The target is a DUF4397 domain-containing protein from Pseudomonadota: MTQLSVSKCDNELYVIAIPVSPNGGTAAVEVLHISSGYNDPVNYSINLGSVLVPGGTYSITMMGINWGGPAAFAVNLNGTPYTFSDGSGKLGLVWNQSVNVTVNR

The starting binder is an antibody Fv: VH: QVQLVQSGAEVKKPGASVKVSCKASGYTSDANDAHWVRQAPGQGLEWMGRISLLINFAKYAPRLQDRVTMTRDTSTSTVYMELSSLRSEDTAVYYCARSNGNKYSPDFGLEYWGQGTTVTVSS VL: DVVMTQSPLSLPVTLGQPASISCKSSQSLLLSKDNTLLNWFQQRPGQSPRRLIYKVSKRVSGVPDRFSGSGSGTDFTLKISRVEAEDVGVYYCMQDLQTPYTFGQGTRLEIK

Here is the predicted structure of the unmutated complex.
Amino acid sequence: MTQLSVSKCDNELYVIAIPVSPNGGTAAVEVLHISSGYNDPVNYSINLGSVLVPGGTYSITMMGINWGGPAAFAVNLNGTPYTFSDGSGKLGLVWNQSVNVTVNR
Amino acid sequence: QVQLVQSGAEVKKPGASVKVSCKASGYTSDANDAHWVRQAPGQGLEWMGRISLLINFAKYAPRLQDRVTMTRDTSTSTVYMELSSLRSEDTAVYYCARSNGNKYSPDFGLEYWGQGTTVTVSS
Amino acid sequence: DVVMTQSPLSLPVTLGQPASISCKSSQSLLLSKDNTLLNWFQQRPGQSPRRLIYKVSKRVSGVPDRFSGSGSGTDFTLKISRVEAEDVGVYYCMQDLQTPYTFGQGTRLEIK
């Protein structure tokens, strides 16, 4: 089981999986698209095997978008935390991080 | 004030394509999704898909995935929806809708709506 | 797909009286503890839809406080405390937790 969970989402988060091996297919997949506002906690999990091809290797791209004020994102991907915060008030796409993951079984 | 203005009504024959535009003004942020929703005469609302303006990535309703394309032109603040291989059942009013994306309405929902574009498909 | 079922589909109401519309989803719309992705829209005759409520109970700015939303999990309700003539139209619930996003079939509110 390859789990992705989100604990902070201020404001909008896209997670896009792009196949990097042939057995994962050829099309990018939107794994999730969620948003939260100030002080609206998120506790969301998805099994990547339910939306991606088991055994496939994907570039998992986490893109955080800020609508105003500070930005904060926290994703746990297969036990590894990926976080971002920025207090500057910069708007738009503020976080863009990719990591390769092979989806179990 | 946010305003969405859509292109004018279209009459098409079966098998043709239609491309509807939606131009936005009054936004204070570039970080908004754009959605397309249609309504057949006397019927309810059907979500067709959305395009993210910042990451240029579209998600389509599976029923329409093979026939719909959504694109953006950031220089003119315009989004487009193109529906191909038109059938009579595609006769509908087509709405664009966009998210608010500000601290007072913090979601990517369908906050602002265009006036609608009537597309009539008849032989 | 998440199926959204509204009742009633036709709702005649006496001016000044309350109205209540039910919406049921085929699965939970919960994203997090305080974050359930259920919306209500109003479509007046001849007009584009207008969002009234998001996240079950949060009113969009400018929506009169006679509109309120409630519910949890799979069962949701829109209430109008005192119906006014301008409230005539069709009301839709909508979920935006999972694509494809889906609407209820609509409830036509009329003054009797």
């Amino acid at each position: 089981m390859t789990q992705l969970s989100v604990s902070k989402c201020d404001n909008e988060l896209y997670v896009i999986a792009i196949p990097v091996s042939p057995n994962g297919g050829t099309a990018a997949v939107e794994v999730l698209h969620i948003s939260s506002g100030y002080n609206d906690p998120v506790n969301y999990s998805i099994n990547l095997g339910s939306v991606l091809v088991p055994g496939g290797t994907y570039s998992i791209t986490m893109m955080g978008i800020n609508w105003g004020g500070p930005a904060a994102f926290a994703v746990n991907l297969n036990g590894t935390p990926y976080t971002f915060s920025d207090g500057s008030g910069k708007l738009g796409l503020v976080w863009n991080q990719s990591v390769n993951v092979t989806v179990n079984r | 004030q946010v305003q969405l203005v859509q292109s004018g009504a279209e009459v098409k024959k079966p098998g043709a394509s239609v491309k509807v535009s939606c131009k936005a003004s009054g936004y204070t942020s570039d970080a908004n999704d754009a959605h397309w929703v249609r309504q057949a005469p006397g019927q309810g609302l059907e979500w067709m898909g959305r395009i993210s303006l910042l990451i240029n990535f579209a998600k389509y309703a599976p029923r329409l995935q093979d026939r719909v394309t959504m694109t953006r032109d950031t220089s003119t603040s315009t989004v487009y929806m193109e529906l191909s291989s038109l059938r009579s059942e595609d006769t509908a009013v087509y709405y664009c809708a966009r998210s608010n994306g500000n601290k007072y309405s913090p979601d990517f929902g369908l906050e602002y709506w265009g006036q609608g574009t009537t597309v009539t498909v008849s032989s | 797909d998440v199926v959204m079922t509204q009742s009633p589909l036709s709702l005649p109401v006496t001016l000044g009286q309350p109205a209540s519309i039910s919406c049921k989803s085929s699965q939970s719309l919960l994203l997090s503890k305080d974050n359930t992705l259920l919306n209500w829209f109003q479509q007046r005759p001849g007009q584009s839809p207008r969002r009234l409520i998001y996240k079950v109970s949060k009113r969009v700015s400018g929506v009169p406080d006679r509109f309120s939303g409630s519910g949890s999990g799979t069962d949701f309700t829109l209430k109008i405390s005192r119906v006014e003539a301008e409230d005539v139209g069709v009301y839709y619930c909508m979920q935006d937790l999972q694509t494809p996003y889906t609407f209820g079939q609509g409830t036509r509110l009329e003054i009797k």

At the site, heavy CDR2 covers target Tyr14, Ile16, Met63 and Ile65 and reaches target Glu30 and His33. Heavy CDR1 sits by target Glu12, heavy CDR3 meets target Ser35 and Trp67, and the light chain rests on target Ile34, Val42 and Tyr44. Numbering runs sequentially along each chain.

Nothing here is measured in a lab: structures and outcomes alike are computed. Each mutant is built on, and compared with, the best design so far, called the template.

## Mutant 1: light 99

Q: Does light Thr99→Gln weaken predicted binding?

A: Yes, predicted binding is weaker, so the template stays. In light CDR3, the threonine only grazes target Glu30, while glutamine hydrogen-bonds to it. That added bond leaves the decline unexplained.

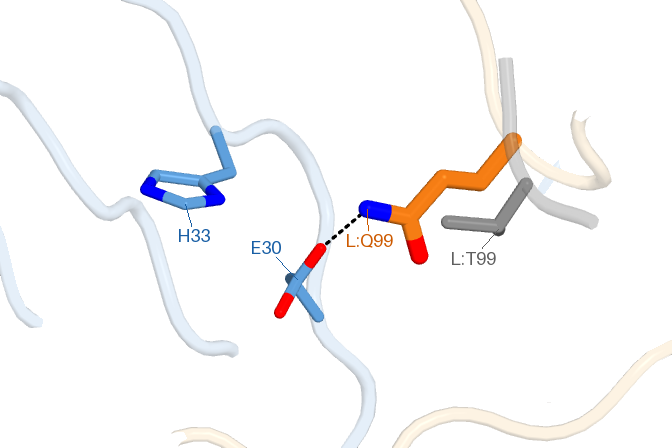
Light Thr99→Gln, with the old side chain in gray, the new one in orange, and target Glu30 and His33 in blue. Each close-up shows one of several predicted models, with close polar atoms joined by dashes; the text goes by what most predictions agree on, which may be fewer bonds.

## Mutant 2: heavy 55

Q: Should I expect heavy Ile55→Gln to boost binding?

A: No, expect a steep decline. This CDR2 isoleucine nestles against target Tyr14 and Met63. The mutant cannot be placed reliably, so its contacts are unknown, but a polar amide probably suits this greasy patch poorly. Isoleucine stays.

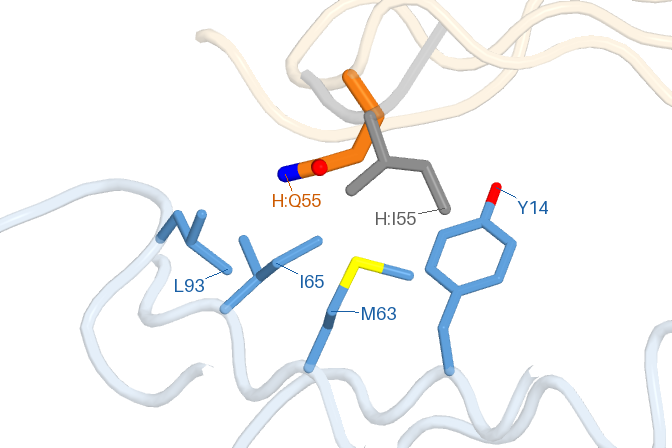
Heavy Ile55→Gln beside target Tyr14, Met63, Ile65 and Leu93.

## Mutant 3: heavy 52

Q: Is the heavy Ser52→Phe mutant predicted to bind less or more avidly than the template?

A: Far less avidly, by prediction, and the swap is dropped. The small CDR2 serine lies against target Tyr14. Phenylalanine yields no trustworthy bound structure, perhaps because its ring has no room there.

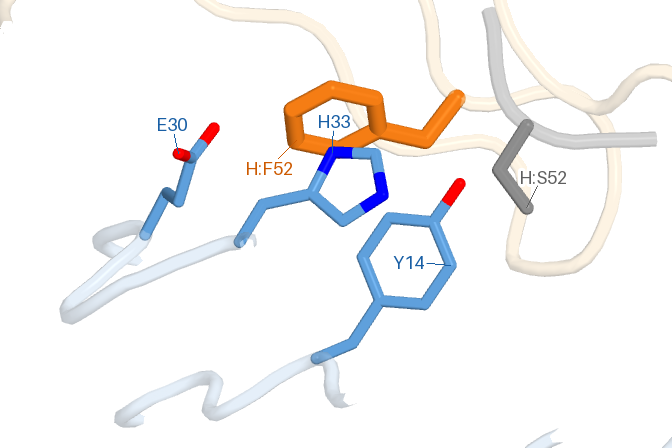
Heavy Ser52→Phe with target Tyr14, Glu30 and His33.

## Mutant 4: heavy 33

Q: Is modelled binding enhanced by heavy Asp33→Asn?

A: Yes, modelled binding is enhanced, and this becomes the template. The CDR1 aspartate hydrogen-bonds to target Tyr14 but holds its negative charge near target Glu12. Asparagine, similar in shape but neutral, hydrogen-bonds to both. Turning repulsion into a bond likely outweighs the loss of packing between heavy Pro106 and target Trp67.

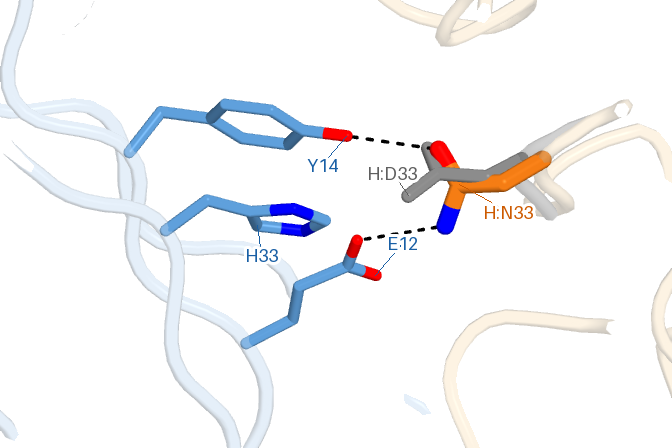
Heavy Asp33→Asn near target Glu12, Tyr14 and His33.

## Mutant 5: heavy 50 and 57

Q: Are heavy Arg50→Leu and heavy Phe57→Tyr together expected to enhance or reduce affinity?

A: They are expected to reduce it sharply, so neither is kept. In CDR2, arginine forms a salt bridge with target Glu30 and a hydrogen bond with target His33; leucine merely brushes target Tyr14 and His33. Phenylalanine lies on target Ile16, Ala28 and Glu30, whereas tyrosine lies on target Tyr14 and Ile16 and hydrogen-bonds to Glu30. Heavy Ser52 also loses hold of target Tyr14. The missing salt bridge is a plausible cause, but this mutant cannot separate the swaps.

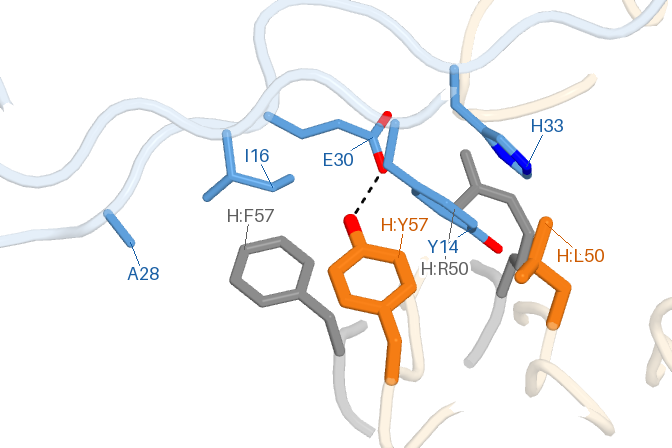
Heavy Arg50→Leu and Phe57→Tyr among target Tyr14, Ile16, Ala28, Glu30 and His33.

## Mutant 6: heavy 59

Q: Does heavy Lys59→Tyr make a weaker predicted binder?

A: Yes, it is predicted to be weaker, and lysine stays. Both side chains lean on target Glu30 from CDR2. With tyrosine, heavy Phe57 loses contact with that glutamate, while light Thr99 gains a hydrogen bond to it. Removing a positive charge beside an acid may be the cost.

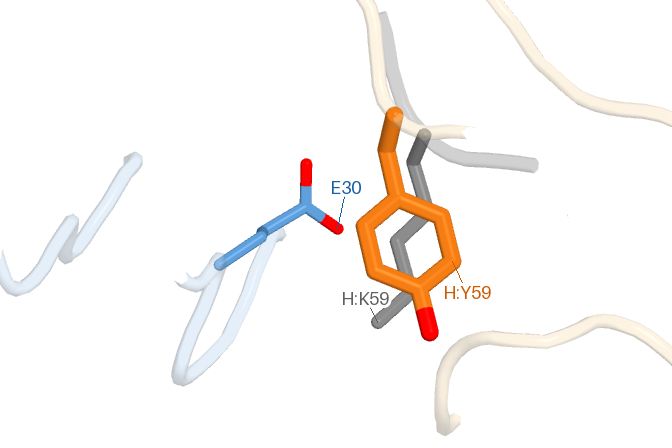
Heavy Lys59→Tyr next to target Glu30.

## Mutant 7: heavy 100 and light 99

Q: Should I expect heavy Asn100→Thr with light Thr99→Ser to boost binding?

A: No, expect essentially no change. Neither side chain at heavy 100, in CDR3, engages the target steadily, and the light serine gives up a faint contact with target Glu30. Elsewhere, heavy Asn32 gains a hydrogen bond to target Glu12 as heavy Leu54 slips off target Leu93. The template stands.

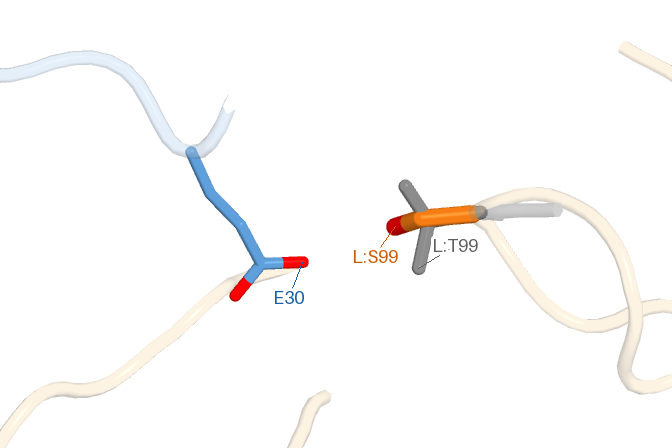
Light Thr99→Ser near target Glu30.

## Mutant 8: heavy 101

Q: Is the heavy Gly101→Lys mutant computed to bind less or more avidly?

A: It is computed to bind about equally, and is not kept. Neither residue makes a lasting target contact from this CDR3 position, which may be why a long, charged side chain is tolerated. Heavy Phe108 picks up contact with target Trp67, without evident benefit.

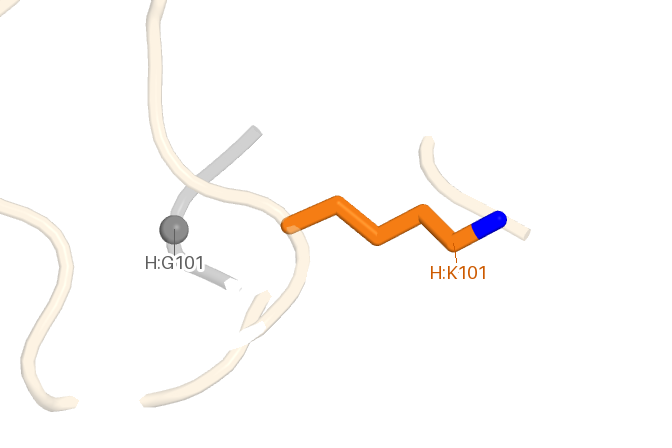
Heavy Gly101→Lys, with no target residue close enough to show.

## Mutant 9: heavy 108

Q: Is predicted binding enhanced by heavy Phe108→Ile?

A: Yes, predicted binding is enhanced, giving a new template. The CDR3 phenylalanine rests on target Ser35, while isoleucine fits against target Glu12, His33 and Trp67. A compact, branched side chain seems to match this surface better than a flat ring.

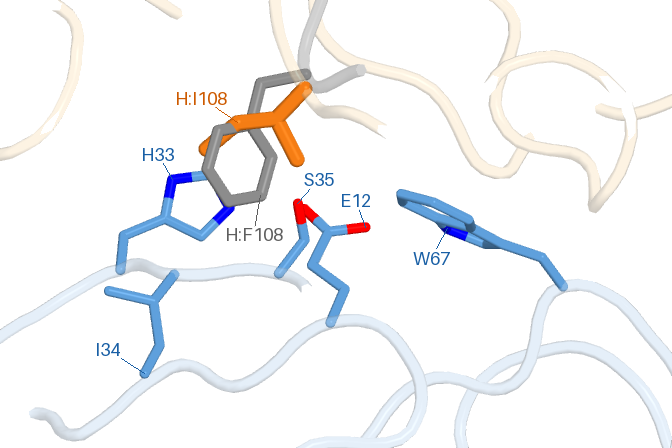
Heavy Phe108→Ile among target Glu12, His33, Ile34, Ser35 and Trp67.

## Mutant 10: heavy 50

Q: Is heavy Arg50→Glu expected to be affinity-enhancing or affinity-reducing?

A: It is expected to be reducing, so arginine stays. The salt bridge to target Glu30 disappears, and the hydrogen bond and packing with target His33 dwindle to a slight touch. Heavy Lys59 steps in to bond with both, but apparently cannot make up for reversing a charge beside an acid.

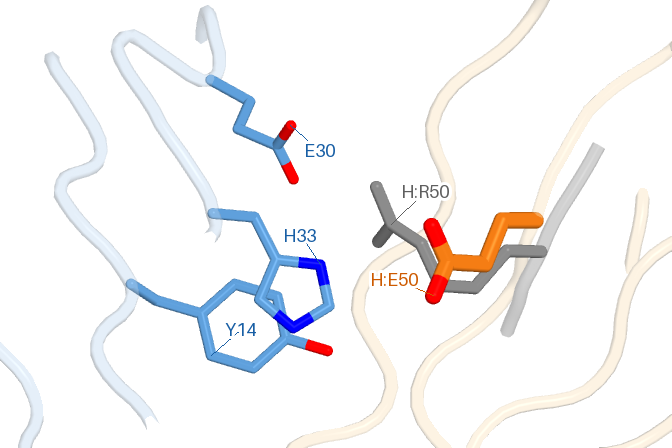
Heavy Arg50→Glu with target Tyr14, Glu30 and His33.

## Mutant 11: light 32

Q: Does light Ser32→Arg weaken modelled binding?

A: Yes, modelled binding is much weaker, and the swap is discarded. The CDR1 serine touches target Val42. Arginine keeps that contact, presses on target Pro41 and hydrogen-bonds to its backbone. These contacts do not explain so large a loss.

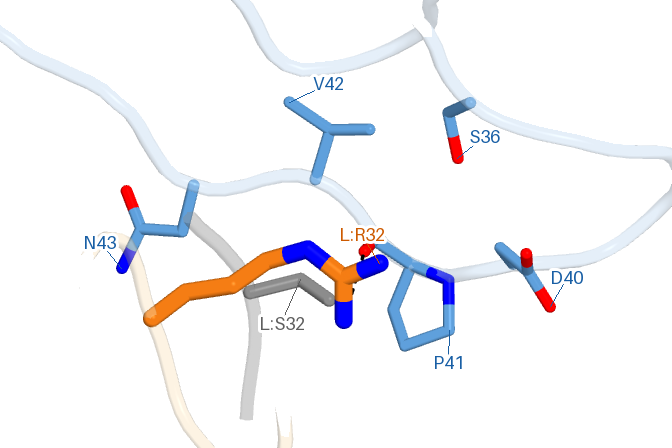
Light Ser32→Arg beside target Asp40, Pro41, Val42 and Asn43.

## Mutant 12: heavy 106

Q: Should I expect heavy Pro106→Gly to boost binding?

A: Yes, a boost is predicted, and glycine joins the template. Proline only skims target Trp67, whereas glycine's backbone hydrogen-bonds to target Ser35. The backbone of heavy Lys103 also gains bonds to target Asn11 and Tyr38, though heavy Ile108 leaves target His33. Without proline's rigid ring, CDR3 can probably settle into a better shape.

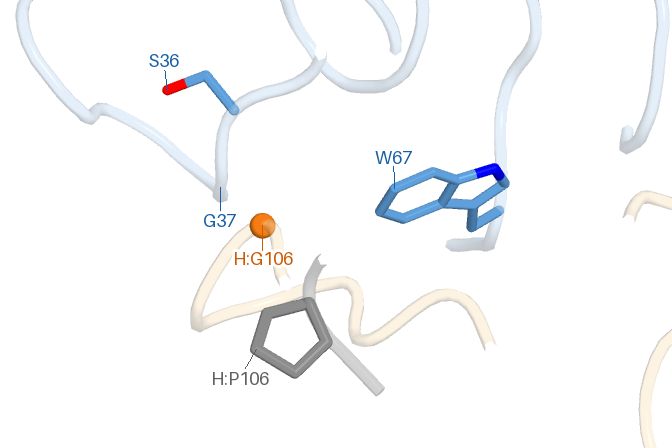
Heavy Pro106→Gly near target Ser36, Gly37 and Trp67.

## Mutant 13: heavy 101

Q: Is the heavy Gly101→Ile mutant predicted to bind less or more avidly?

A: The prediction is about equally avidly, so glycine stays. In this template glycine just reaches target Trp67, and isoleucine makes fuller contact with it. Extra hydrophobic contact here appears to bring no net benefit.

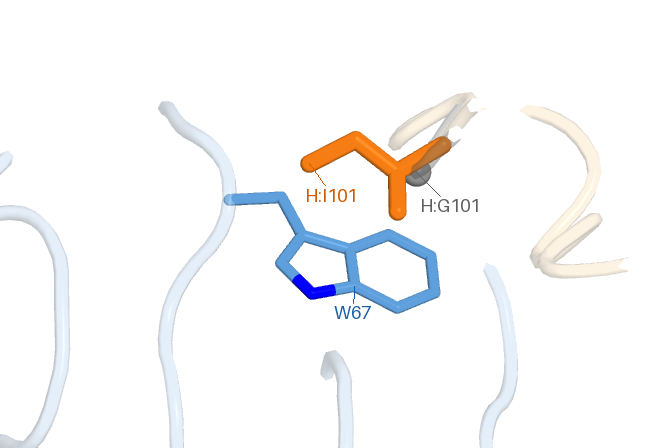
Heavy Gly101→Ile beside target Trp67.

## Mutant 14: light 34 and 99

Q: Is computed binding enhanced by light Asp34→Arg with light Thr99→Ala?

A: Yes, computed binding is enhanced, and both enter the template. The CDR1 aspartate has no stable target partner, but arginine forms a salt bridge with target Asp40 and hydrogen-bonds to the backbone of target Asn39. Light Ser32 and Asn35 also gain bonds to target Asp40, the serine giving up one to target Pro41. Alanine sheds threonine's marginal contact with target Glu30. The new charge pairing is a tempting explanation, but neither swap is tested alone.

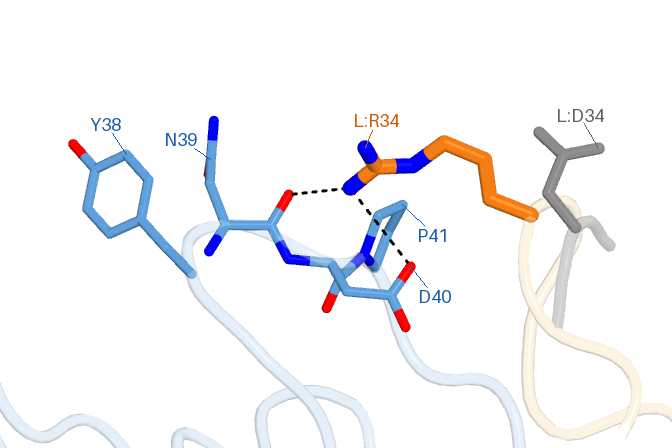
Light Asp34→Arg with target Tyr38, Asn39, Asp40 and Pro41.

## Mutant 15: heavy 50

Q: Is heavy Arg50→Leu alone expected to enhance or reduce affinity?

A: It is expected to reduce it greatly, and the template stands. Leucine loses the salt bridge to target Glu30 and scarcely reaches target Tyr14 and His33, so this swap does damage even without heavy Phe57→Tyr. Heavy Lys59 bonds to target Glu30 and His33, as in the glutamate mutant. Why leucine costs more than glutamate did on an earlier template is unclear from the contacts.

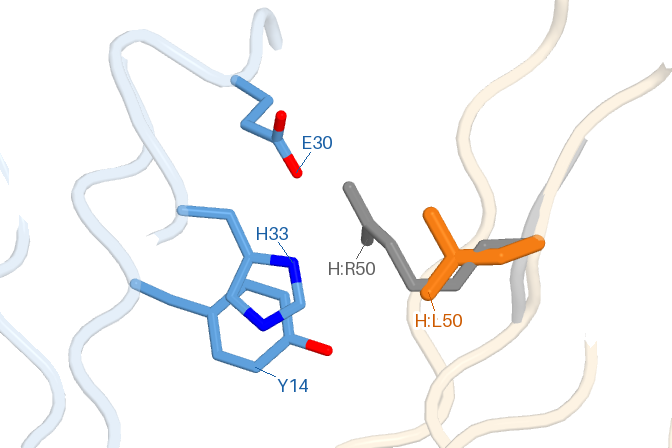
Heavy Arg50→Leu with target Tyr14, Glu30 and His33.

## Mutant 16: heavy 106 and 108

Q: Do heavy Gly106→Leu and heavy Ile108→Val weaken predicted binding?

A: Yes, predicted binding is weaker, and neither is kept. Leucine trades glycine's backbone bond to target Ser35 for a glancing contact with target Trp67. Valine keeps isoleucine's contact with that tryptophan and adds target Glu12 and His33. The lost bond may be responsible, though either swap could contribute.

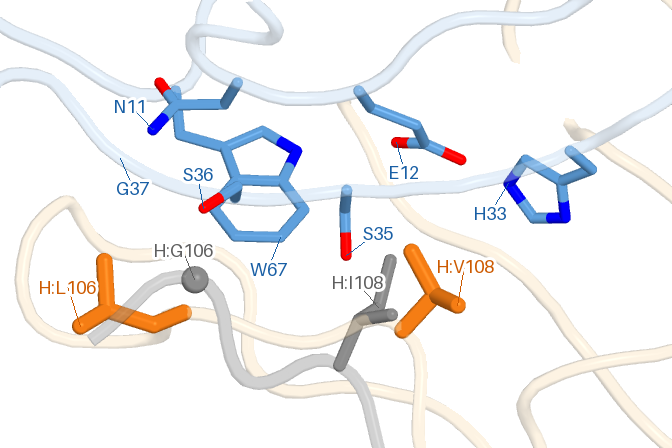
Heavy Gly106→Leu and Ile108→Val among target Glu12, His33, Ser35 and Trp67.

## The resulting design

The best design overall ranks far above the start, with a confidently predicted interface. It carries heavy Asp33→Asn, Pro106→Gly and Phe108→Ile, plus light Asp34→Arg and Thr99→Ala.

Its sequence is: VH: QVQLVQSGAEVKKPGASVKVSCKASGYTSDANNAHWVRQAPGQGLEWMGRISLLINFAKYAPRLQDRVTMTRDTSTSTVYMELSSLRSEDTAVYYCARSNGNKYSGDIGLEYWGQGTTVTVSS VL: DVVMTQSPLSLPVTLGQPASISCKSSQSLLLSKRNTLLNWFQQRPGQSPRRLIYKVSKRVSGVPDRFSGSGSGTDFTLKISRVEAEDVGVYYCMQDLQAPYTFGQGTRLEIK

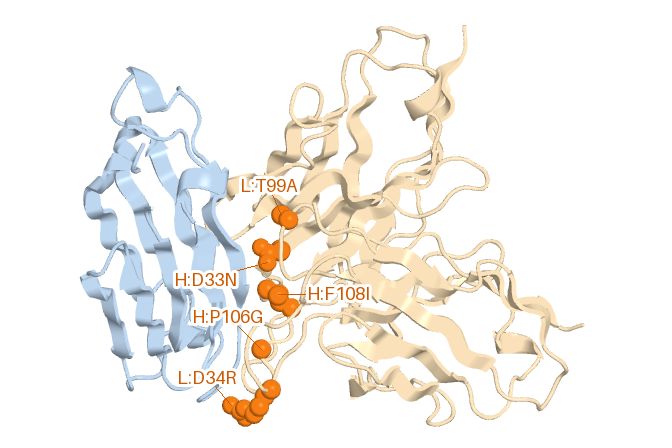
The final complex, with the target in pale blue, the binder in pale orange and the changed side chains as orange spheres.

## What this target wants

Along the target's strands, the predictions favor arginine at heavy 50 to pair with target Glu30, lysine nearby at heavy 59, and a neutral hydrogen-bonding residue at heavy 33 for target Glu12 and Tyr14. Heavy 52 appears best kept small and heavy 55 hydrophobic. Heavy Leu54 and Phe57 and light Leu31 and Leu97 supply further packing, though none is varied alone.

In heavy CDR3, they favor flexible glycine at 106 and branched isoleucine at 108, against target Ser35 and Trp67. In the light chain, they favor arginine at 34, facing target Asp40, in combination with alanine at 99. Neither lysine nor isoleucine at heavy 101 makes a clear difference.

The predictions argue against an acid facing target Glu12 or Glu30, removing the positive charges around target Glu30, a bulky ring at heavy 52, glutamine at heavy 55 or light 99, and arginine at light 32. Both of those light-chain swaps add a hydrogen bond, so a new contact alone is no reason to keep a swap.